A glutamate side chain stood out on one strand of the target, a DUF7734 domain-containing protein from Cyanophyceae, where it met arginines from the CDR3 loop of a nanobody binder. All structures here were predicted, and each binding outcome was computed from the modelled interface rather than measured.

Target sequence: MSPLALLEAYSRAHPQEVLLVEVRVGEQEEGILIFKGVSSSLTGATVVDADVPLLPEEAMIVAVDRLRSPYNPSAPVYLERGILWEDFQRRCLGVS

Starting nanobody: EVQLLESGGGEVQPGGSLRLSCAASGFSIRRTAMHWYRQAPGKQREWVSTIITEGVTMYASSVKGRFTISRDNAKNTLYLQMSSLRAEDTAVYYCAKISFRVRTGEGTYYWGQGTLVTVKP

Predicted starting complex, target first:
């Protein structure tokens, strides 16, 4: 299961939460918002091409923040912040 | 260049309705979470609503059930349908795109000049 698919599955199972996901693409930092299993870009490139995948194959998930829904960018309510991807992944797979 | 242009504001009686529009350019709103904010006189700008996709929307408690956020991806345009308007809804309304760096918590807000909604007493 891809990292994004695993994150989206978690998000579908926790509809009361919003995930903010830090992603690295080469040297660039990207942000993804996930809510109810739907992902959208937080850092939105200037590219207008809708056929481009949300995350390229070389994208690496770095960290995940868990927030309470609804997401208010001016006053976010964090449940957990800065969960490293390795730790979040282990949590989702049930190995720890 | 990211640009956002709000329109559709005006004066309305309590209980009335307005539809706000936000024409976006420089990016595709289909792939980006889009937001509405408002700023009442003498107050800080406050979050109103967010759309991630047509079926995945969020609202501030003060507007839930009265406001509907939507978009037209073909026109790259965001909408806010406001109904049952009250005096406390009087504000300049802004659509927004936020580029947010998760690691640092730093955000860059892109907004337009706003559109004034006045609900007369």

Numbering ran sequentially along each chain, not by an antibody scheme. The glutamate was target E29, paired with binder R101 and R103. Nearby, binder V102 lay against target L20, V21 and E22, while binder R31 and F100 made backbone hydrogen bonds with target S41 and L42, respectively. CDR2 covered target L33, F35 and V38, and framework W47 rested on the target loop around P73.

Swapping in T57->V + R103->N gave a weaker predicted binder than the start, which remained the incumbent, or best design so far. Binder R103 had formed salt bridges with target E22 and E29, whereas T57 in CDR2 had only grazed target F35. The variant could not be placed reliably on the target, so the cause of the loss stayed open.

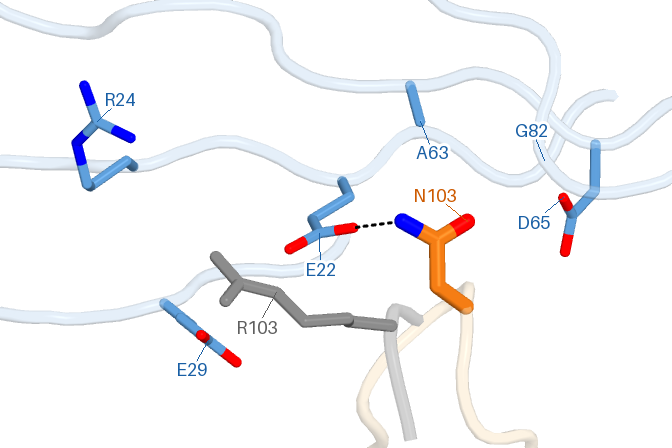
R103->N is shown near target E22, R24 and E29, with the old side chain gray, the new one orange and target residues blue. Throughout, dashed lines are the polar contacts of just the one model drawn; a bond that most other predictions lack is treated as absent in the text.

Benchmarked against the incumbent, R103->S + G107->P ranked about equally for predicted binding and was not kept. Binder S103 gave up the salt bridges but hydrogen-bonded to target E29 through both backbone and side chain, which may have compensated. Position 107 in CDR3 made no lasting contact as either glycine or proline.

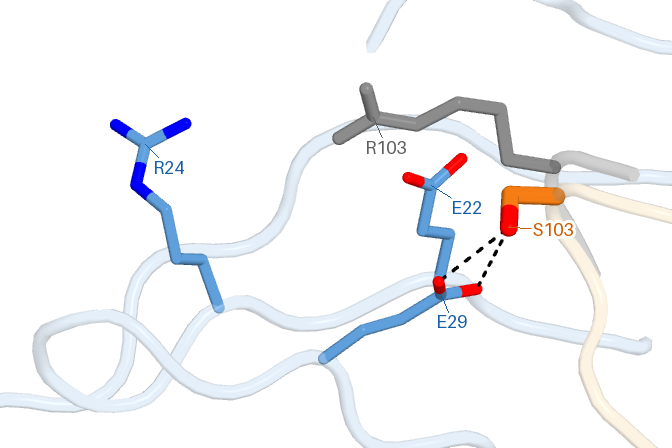
R103->S is shown with target E22, R24 and E29.

Engineered into the incumbent, A33->H + F100->N loosened predicted binding. Binder A33 in CDR1 had sat lightly against target S40 and S41, and F100 had leaned on target L42. No dependable model of the complex emerged. Crowding by histidine and loss of the aromatic ring were both plausible causes.

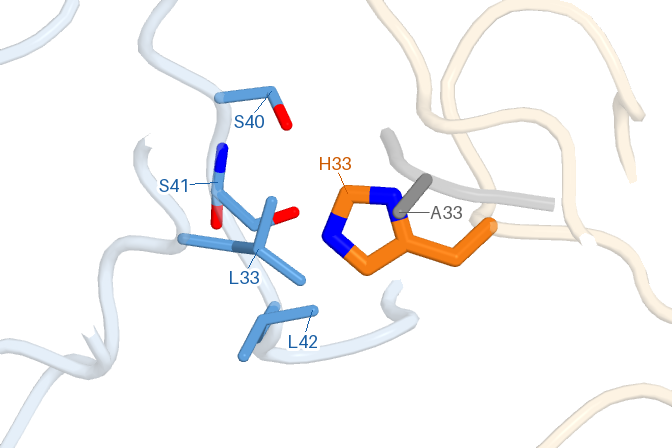
A33->H is shown with target L33, S40, S41 and L42.

With T53->M + Y59->A swapped into CDR2, the nanobody was predicted to bind much like the incumbent, which stayed. Methionine rested on target V38 as threonine had, and binder position 59 skimmed target P70 with or without its ring. The backbone bond from binder F100 to target L42 disappeared at no evident net cost.

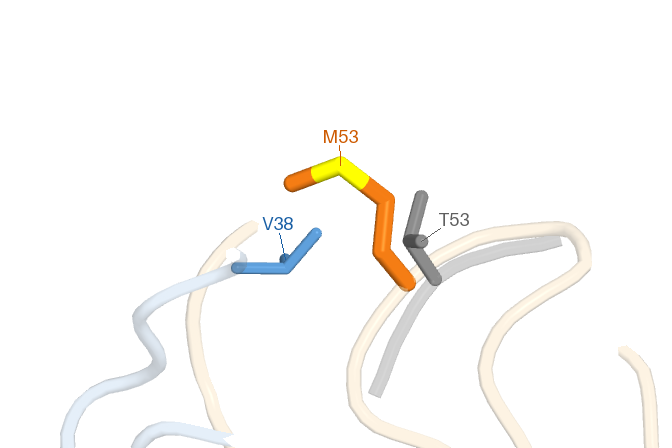
T53->M is shown beside target V38.

Compared with the incumbent, S28->T + Y109->F ranked about level for predicted binding and was set aside. Marginal contacts became closer ones, with binder T28 against target V48 and binder F109 against target P73. Binder I52 and K97 gained hydrogen bonds to target S40 and T43, respectively, while binder S99 came away from T43. The rearrangement brought no clear benefit.

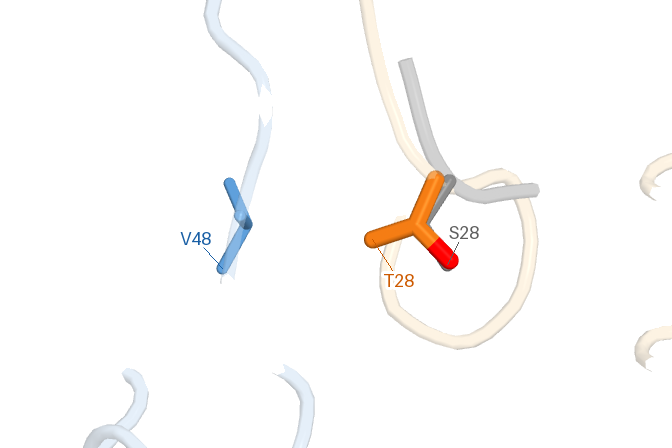
S28->T is shown beside target V48.

Built into CDR1, F27->P + R30->E roughly preserved predicted binding, and the incumbent was unchanged. Binder F27 had only brushed target T46 and V48, and proline made no stable contact. Position 30 exchanged a faint touch on target A50 for one on V48. Such loose involvement probably explained why losing a ring and reversing a charge were tolerated.

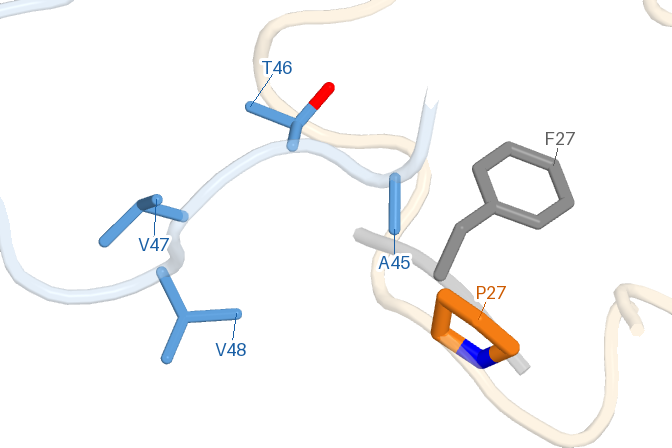
F27->P is shown with target A45, T46, V47 and V48.

Swapping in I52->D + V102->H left a weaker predicted binder. Binder I52 had occupied the hydrophobic patch of target L33, F35 and V38, and V102 had lain along target L20 to E22. The new contacts were uncertain because the variant had no reliable placement. Burying a carboxylate in that patch would probably be costly, although the larger histidine may also have fitted poorly.

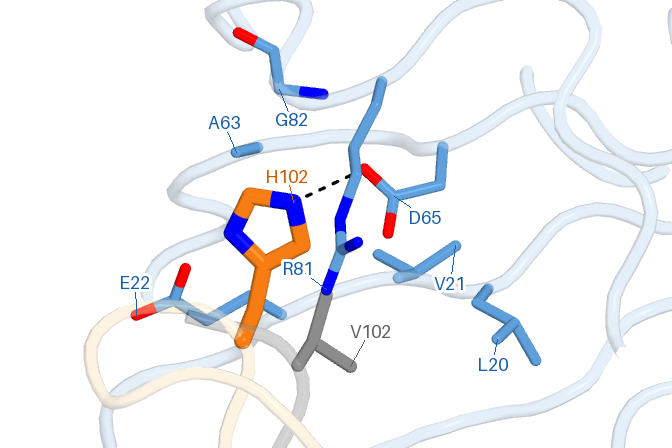
V102->H is shown with target L20, V21, E22 and D65.

Set against the incumbent, A33->P + S99->V ranked far higher for predicted binding and replaced it. Binder P33 packed against target S40, which alanine had hardly reached, and V99 kept the contact with target T43 using a more hydrophobic side chain. Binder T32 gained a hydrogen bond to the target S41 backbone. Both new residues restrict backbone motion, so either may have steadied the loops around this stretch. The gain came despite the loss of salt bridges from binder R101 to target E29 and from binder R103 to target E22.

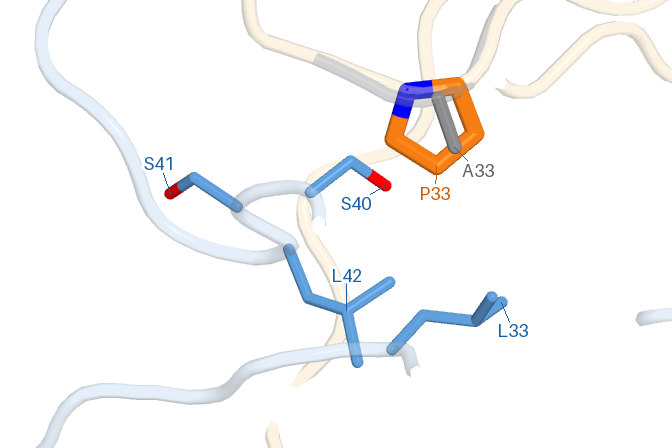
A33->P is shown with target L33, S40, S41 and L42.

Introduced into that incumbent, T32->I + R103->S tightened predicted binding, and both substitutions were carried forward. Binder I32 gave up the hydrogen bond to target S41 and touched that region only lightly, while S103 again hydrogen-bonded to target E29. Binder R101 recovered its salt bridge with E29, R30 bonded to the target V48 backbone, and R31 settled against target L54. The benefit may therefore have come through better-placed neighbours, though neither substitution was tested alone.

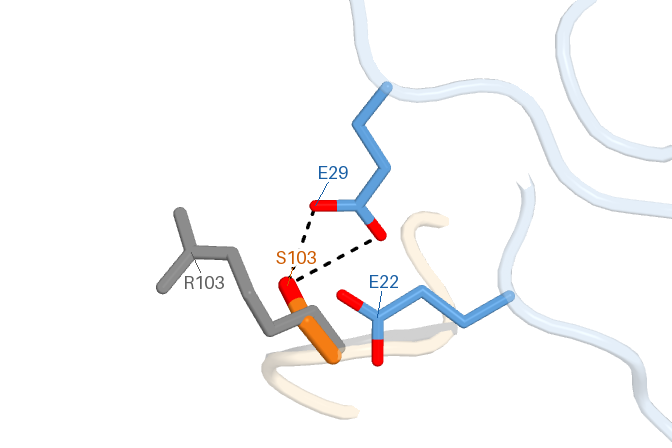
R103->S is shown with target E22 and E29.

With I52->L + R101->E swapped in, the nanobody became a far weaker predicted binder, with no trustworthy position on the target. Glutamate put a negative charge where binder R101 had paired with target E29, making repulsion a likely contributor. Leucine kept position 52 hydrophobic, but its different branching might have suited target L33, F35 and V38 less well.

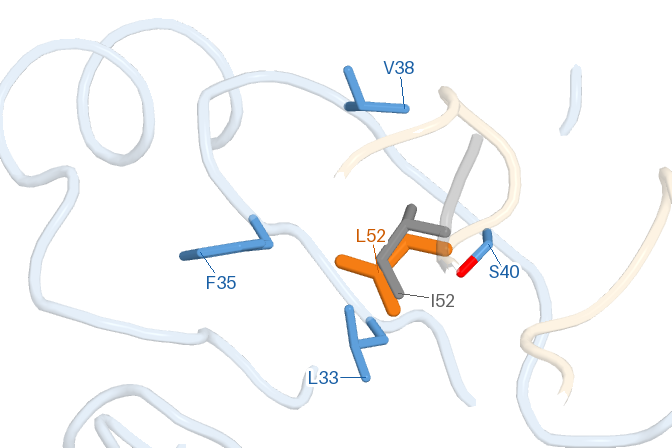
I52->L is overlaid on the earlier design's pose, with target L33, F35, V38 and S40.

Benchmarked against the incumbent, R101->T + G105->V ranked far lower for predicted binding. Short, neutral threonine could not reproduce the salt bridge from binder R101 to target E29. Binder G105 had scarcely met target R81, but valine may have restricted the shape of CDR3. The modelled complex was too uncertain to confirm either explanation.

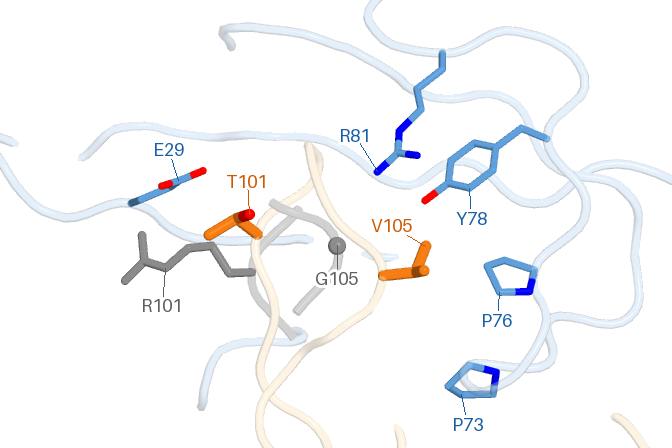
R101->T + G105->V is shown with target E29, P73, Y78 and R81.

Engineered into the incumbent, R31->Y + P33->A greatly loosened predicted binding. Binder Y31 kept the backbone pairing with target S41 but lost arginine's hydrogen bonds to the backbone of target D49 and V52, along with its contact on L54. Alanine at 33 withdrew from target S40, and binder R30 lost its bond to target V48. Both substitutions removed CDR1 contacts, so both may have contributed.

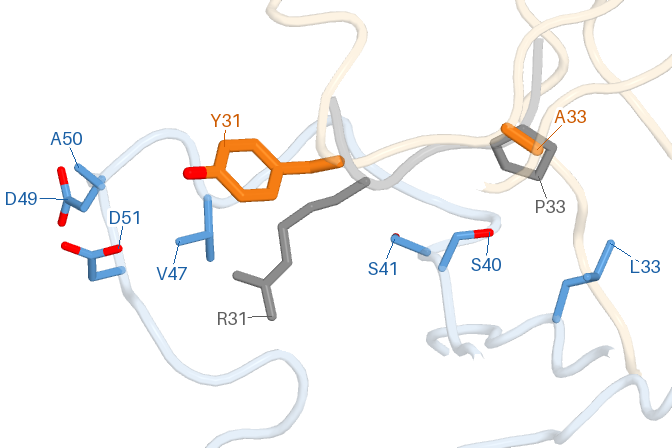
R31->Y + P33->A is shown with target S40, S41, D49 and A50.

Swapping in I32->H + V102->K produced a far weaker predicted binder. The new contacts looked attractive: binder H32 bonded to the target S41 backbone and lay against G44, while binder K102 formed salt bridges with target E22 and D65. However, position 102 left target L20 and V21, binder F100 also left L20, and binder R30 lost its bond to target V48. The added polar contacts apparently could not repay these losses.

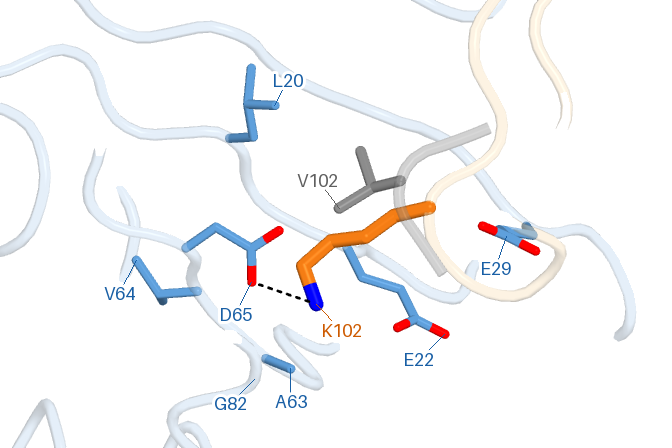
V102->K is shown with target L20, E22, E29, V64 and D65.

Compared with the incumbent, I32->N + G105->P ranked much lower for predicted binding. Both binder positions remained in slight contact, 32 around target S40 and S41 and 105 near target R81. Elsewhere, binder R31 lost its hold on target D49 and L54, and R101 lost its salt bridge with target E29. This suggested an indirect effect on loop shape.

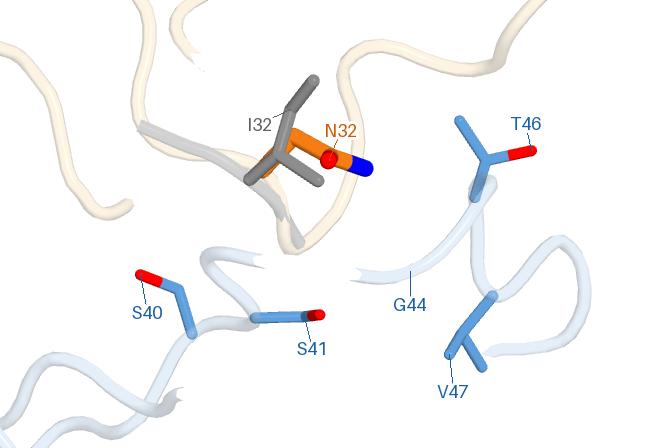
I32->N is shown with target S40, S41, G44 and T46.

Built into the incumbent, S28->D + R101->E sharply weakened predicted binding and left no credible bound arrangement. Binder S28 had been peripheral, near target T46 and V48, so charge reversal opposite target E29 seemed the likelier cause. Every variant replacing binder R101 fared much worse, although each carried a second substitution.

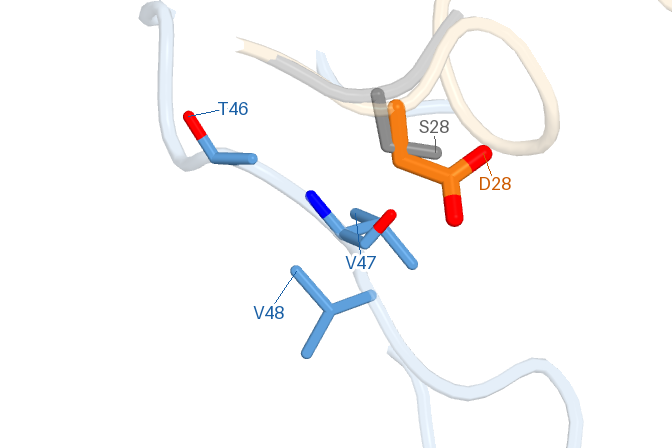
S28->D is shown with target T46, V47 and V48.

With R30->Y + I98->E swapped in, the nanobody ended up a much weaker predicted binder. Binder Y30 still lay against target V48 but no longer bonded to its backbone. Binder E98 traded packing on target P73 for a hydrogen bond to Y71, possibly leaving a charge in nonpolar surroundings. Binder H35 and Y109 picked up contact with target P73, but R31, I52 and V99 lost contacts with target D49, V38 and T43, respectively.

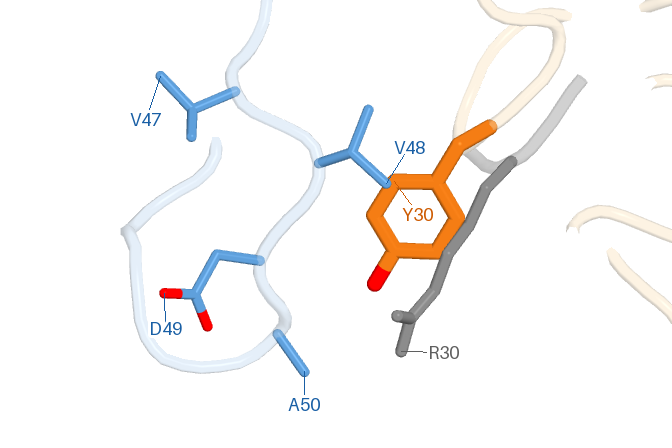
R30->Y is shown with target V47, V48, D49 and A50.

Set against the incumbent, E54->G + T104->K ranked higher for predicted binding and took its place. Neither new residue did much directly: binder G54 grazed target V38, and K104 stayed at the fringe of target R81. Binder T53, however, gained hydrogen bonds with target S39 and S40. Glycine next door may have let CDR2 settle closer, and the more positive net charge may have suited this acidic target.

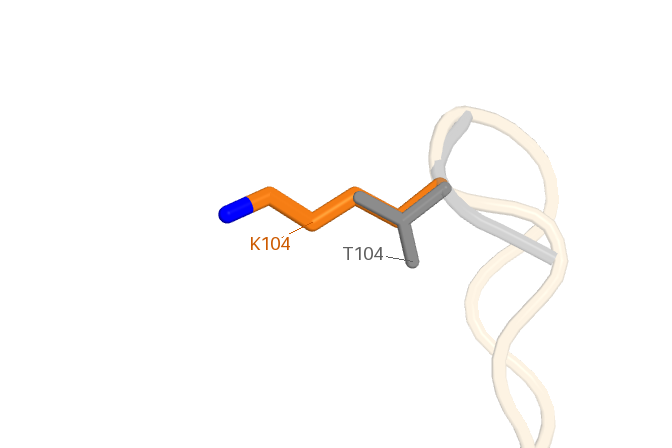
T104->K is shown with no target residue close enough to draw.

Introduced into that incumbent, G26->S + T53->S left predicted binding about the same and was not adopted. Binder position 26 stayed clear of the target. S53 lost threonine's packing on target V38 but kept the hydrogen bonds with S39 and S40, suggesting that the hydroxyl mattered more than the methyl group. Binder S28 also gained contact with target V48.

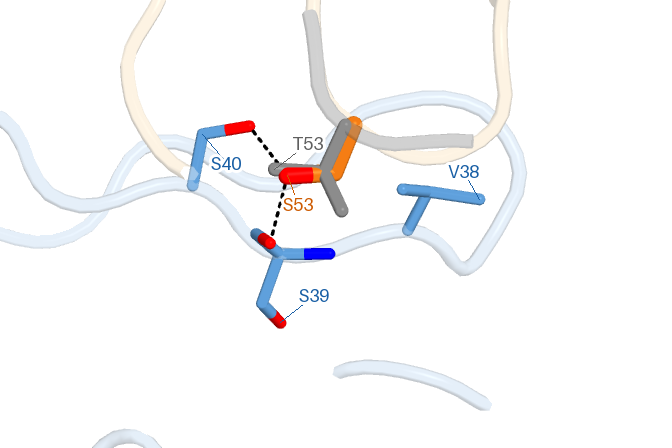
T53->S is shown with target V38, S39 and S40.

The best design overall carried T32->I + A33->P + E54->G + S99->V + R103->S + T104->K. It ranked far above the start for predicted binding, and its interface was modelled with confidence.

Final nanobody: EVQLLESGGGEVQPGGSLRLSCAASGFSIRRIPMHWYRQAPGKQREWVSTIITGGVTMYASSVKGRFTISRDNAKNTLYLQMSSLRAEDTAVYYCAKIVFRVSKGEGTYYWGQGTLVTVKP

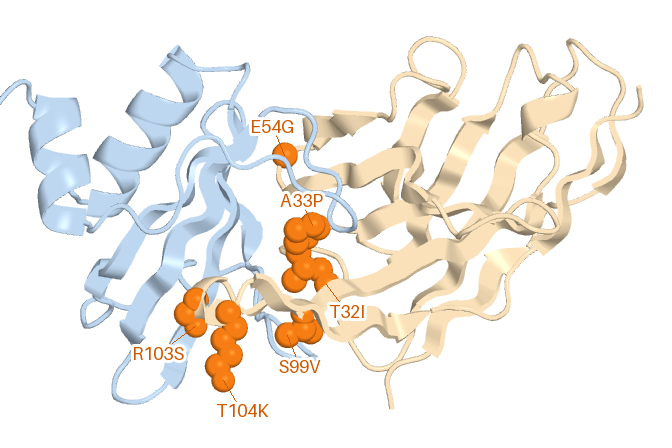
The whole final complex is shown with the target pale blue, the binder pale orange and side chains that differ from the start as orange spheres.

Overall, the predictions favored a binder that fitted closely around target S39 to T43. That meant backbone pairing from binder R31 and F100, compact nonpolar residues such as P33 and V99, and a small hydroxyl side chain at 53 beside G54. Arginine at 31 also reached the backbone of target D49 and V52, and isoleucine was the best-supported choice at 32. Opposite target E29, the preferred arrangement was a positive R101 with a hydrogen-bonding S103.

Around this centre, the predictions favored hydrophobic cover: binder I52, V56 and M58 around target F35, binder F100 and V102 over target L20, and binder I98 with the unvaried W47 on target P73. Binder positions 26, 27, 59 and 107 tolerated the changes tried. With the caution that all substitutions came in pairs, the models argued against replacing R31, F100 or R101, placing a charge at 52, 98 or 102, putting histidine at 33, or giving up glycine at 105. New salt bridges were not expected to help when they came at the expense of hydrophobic packing.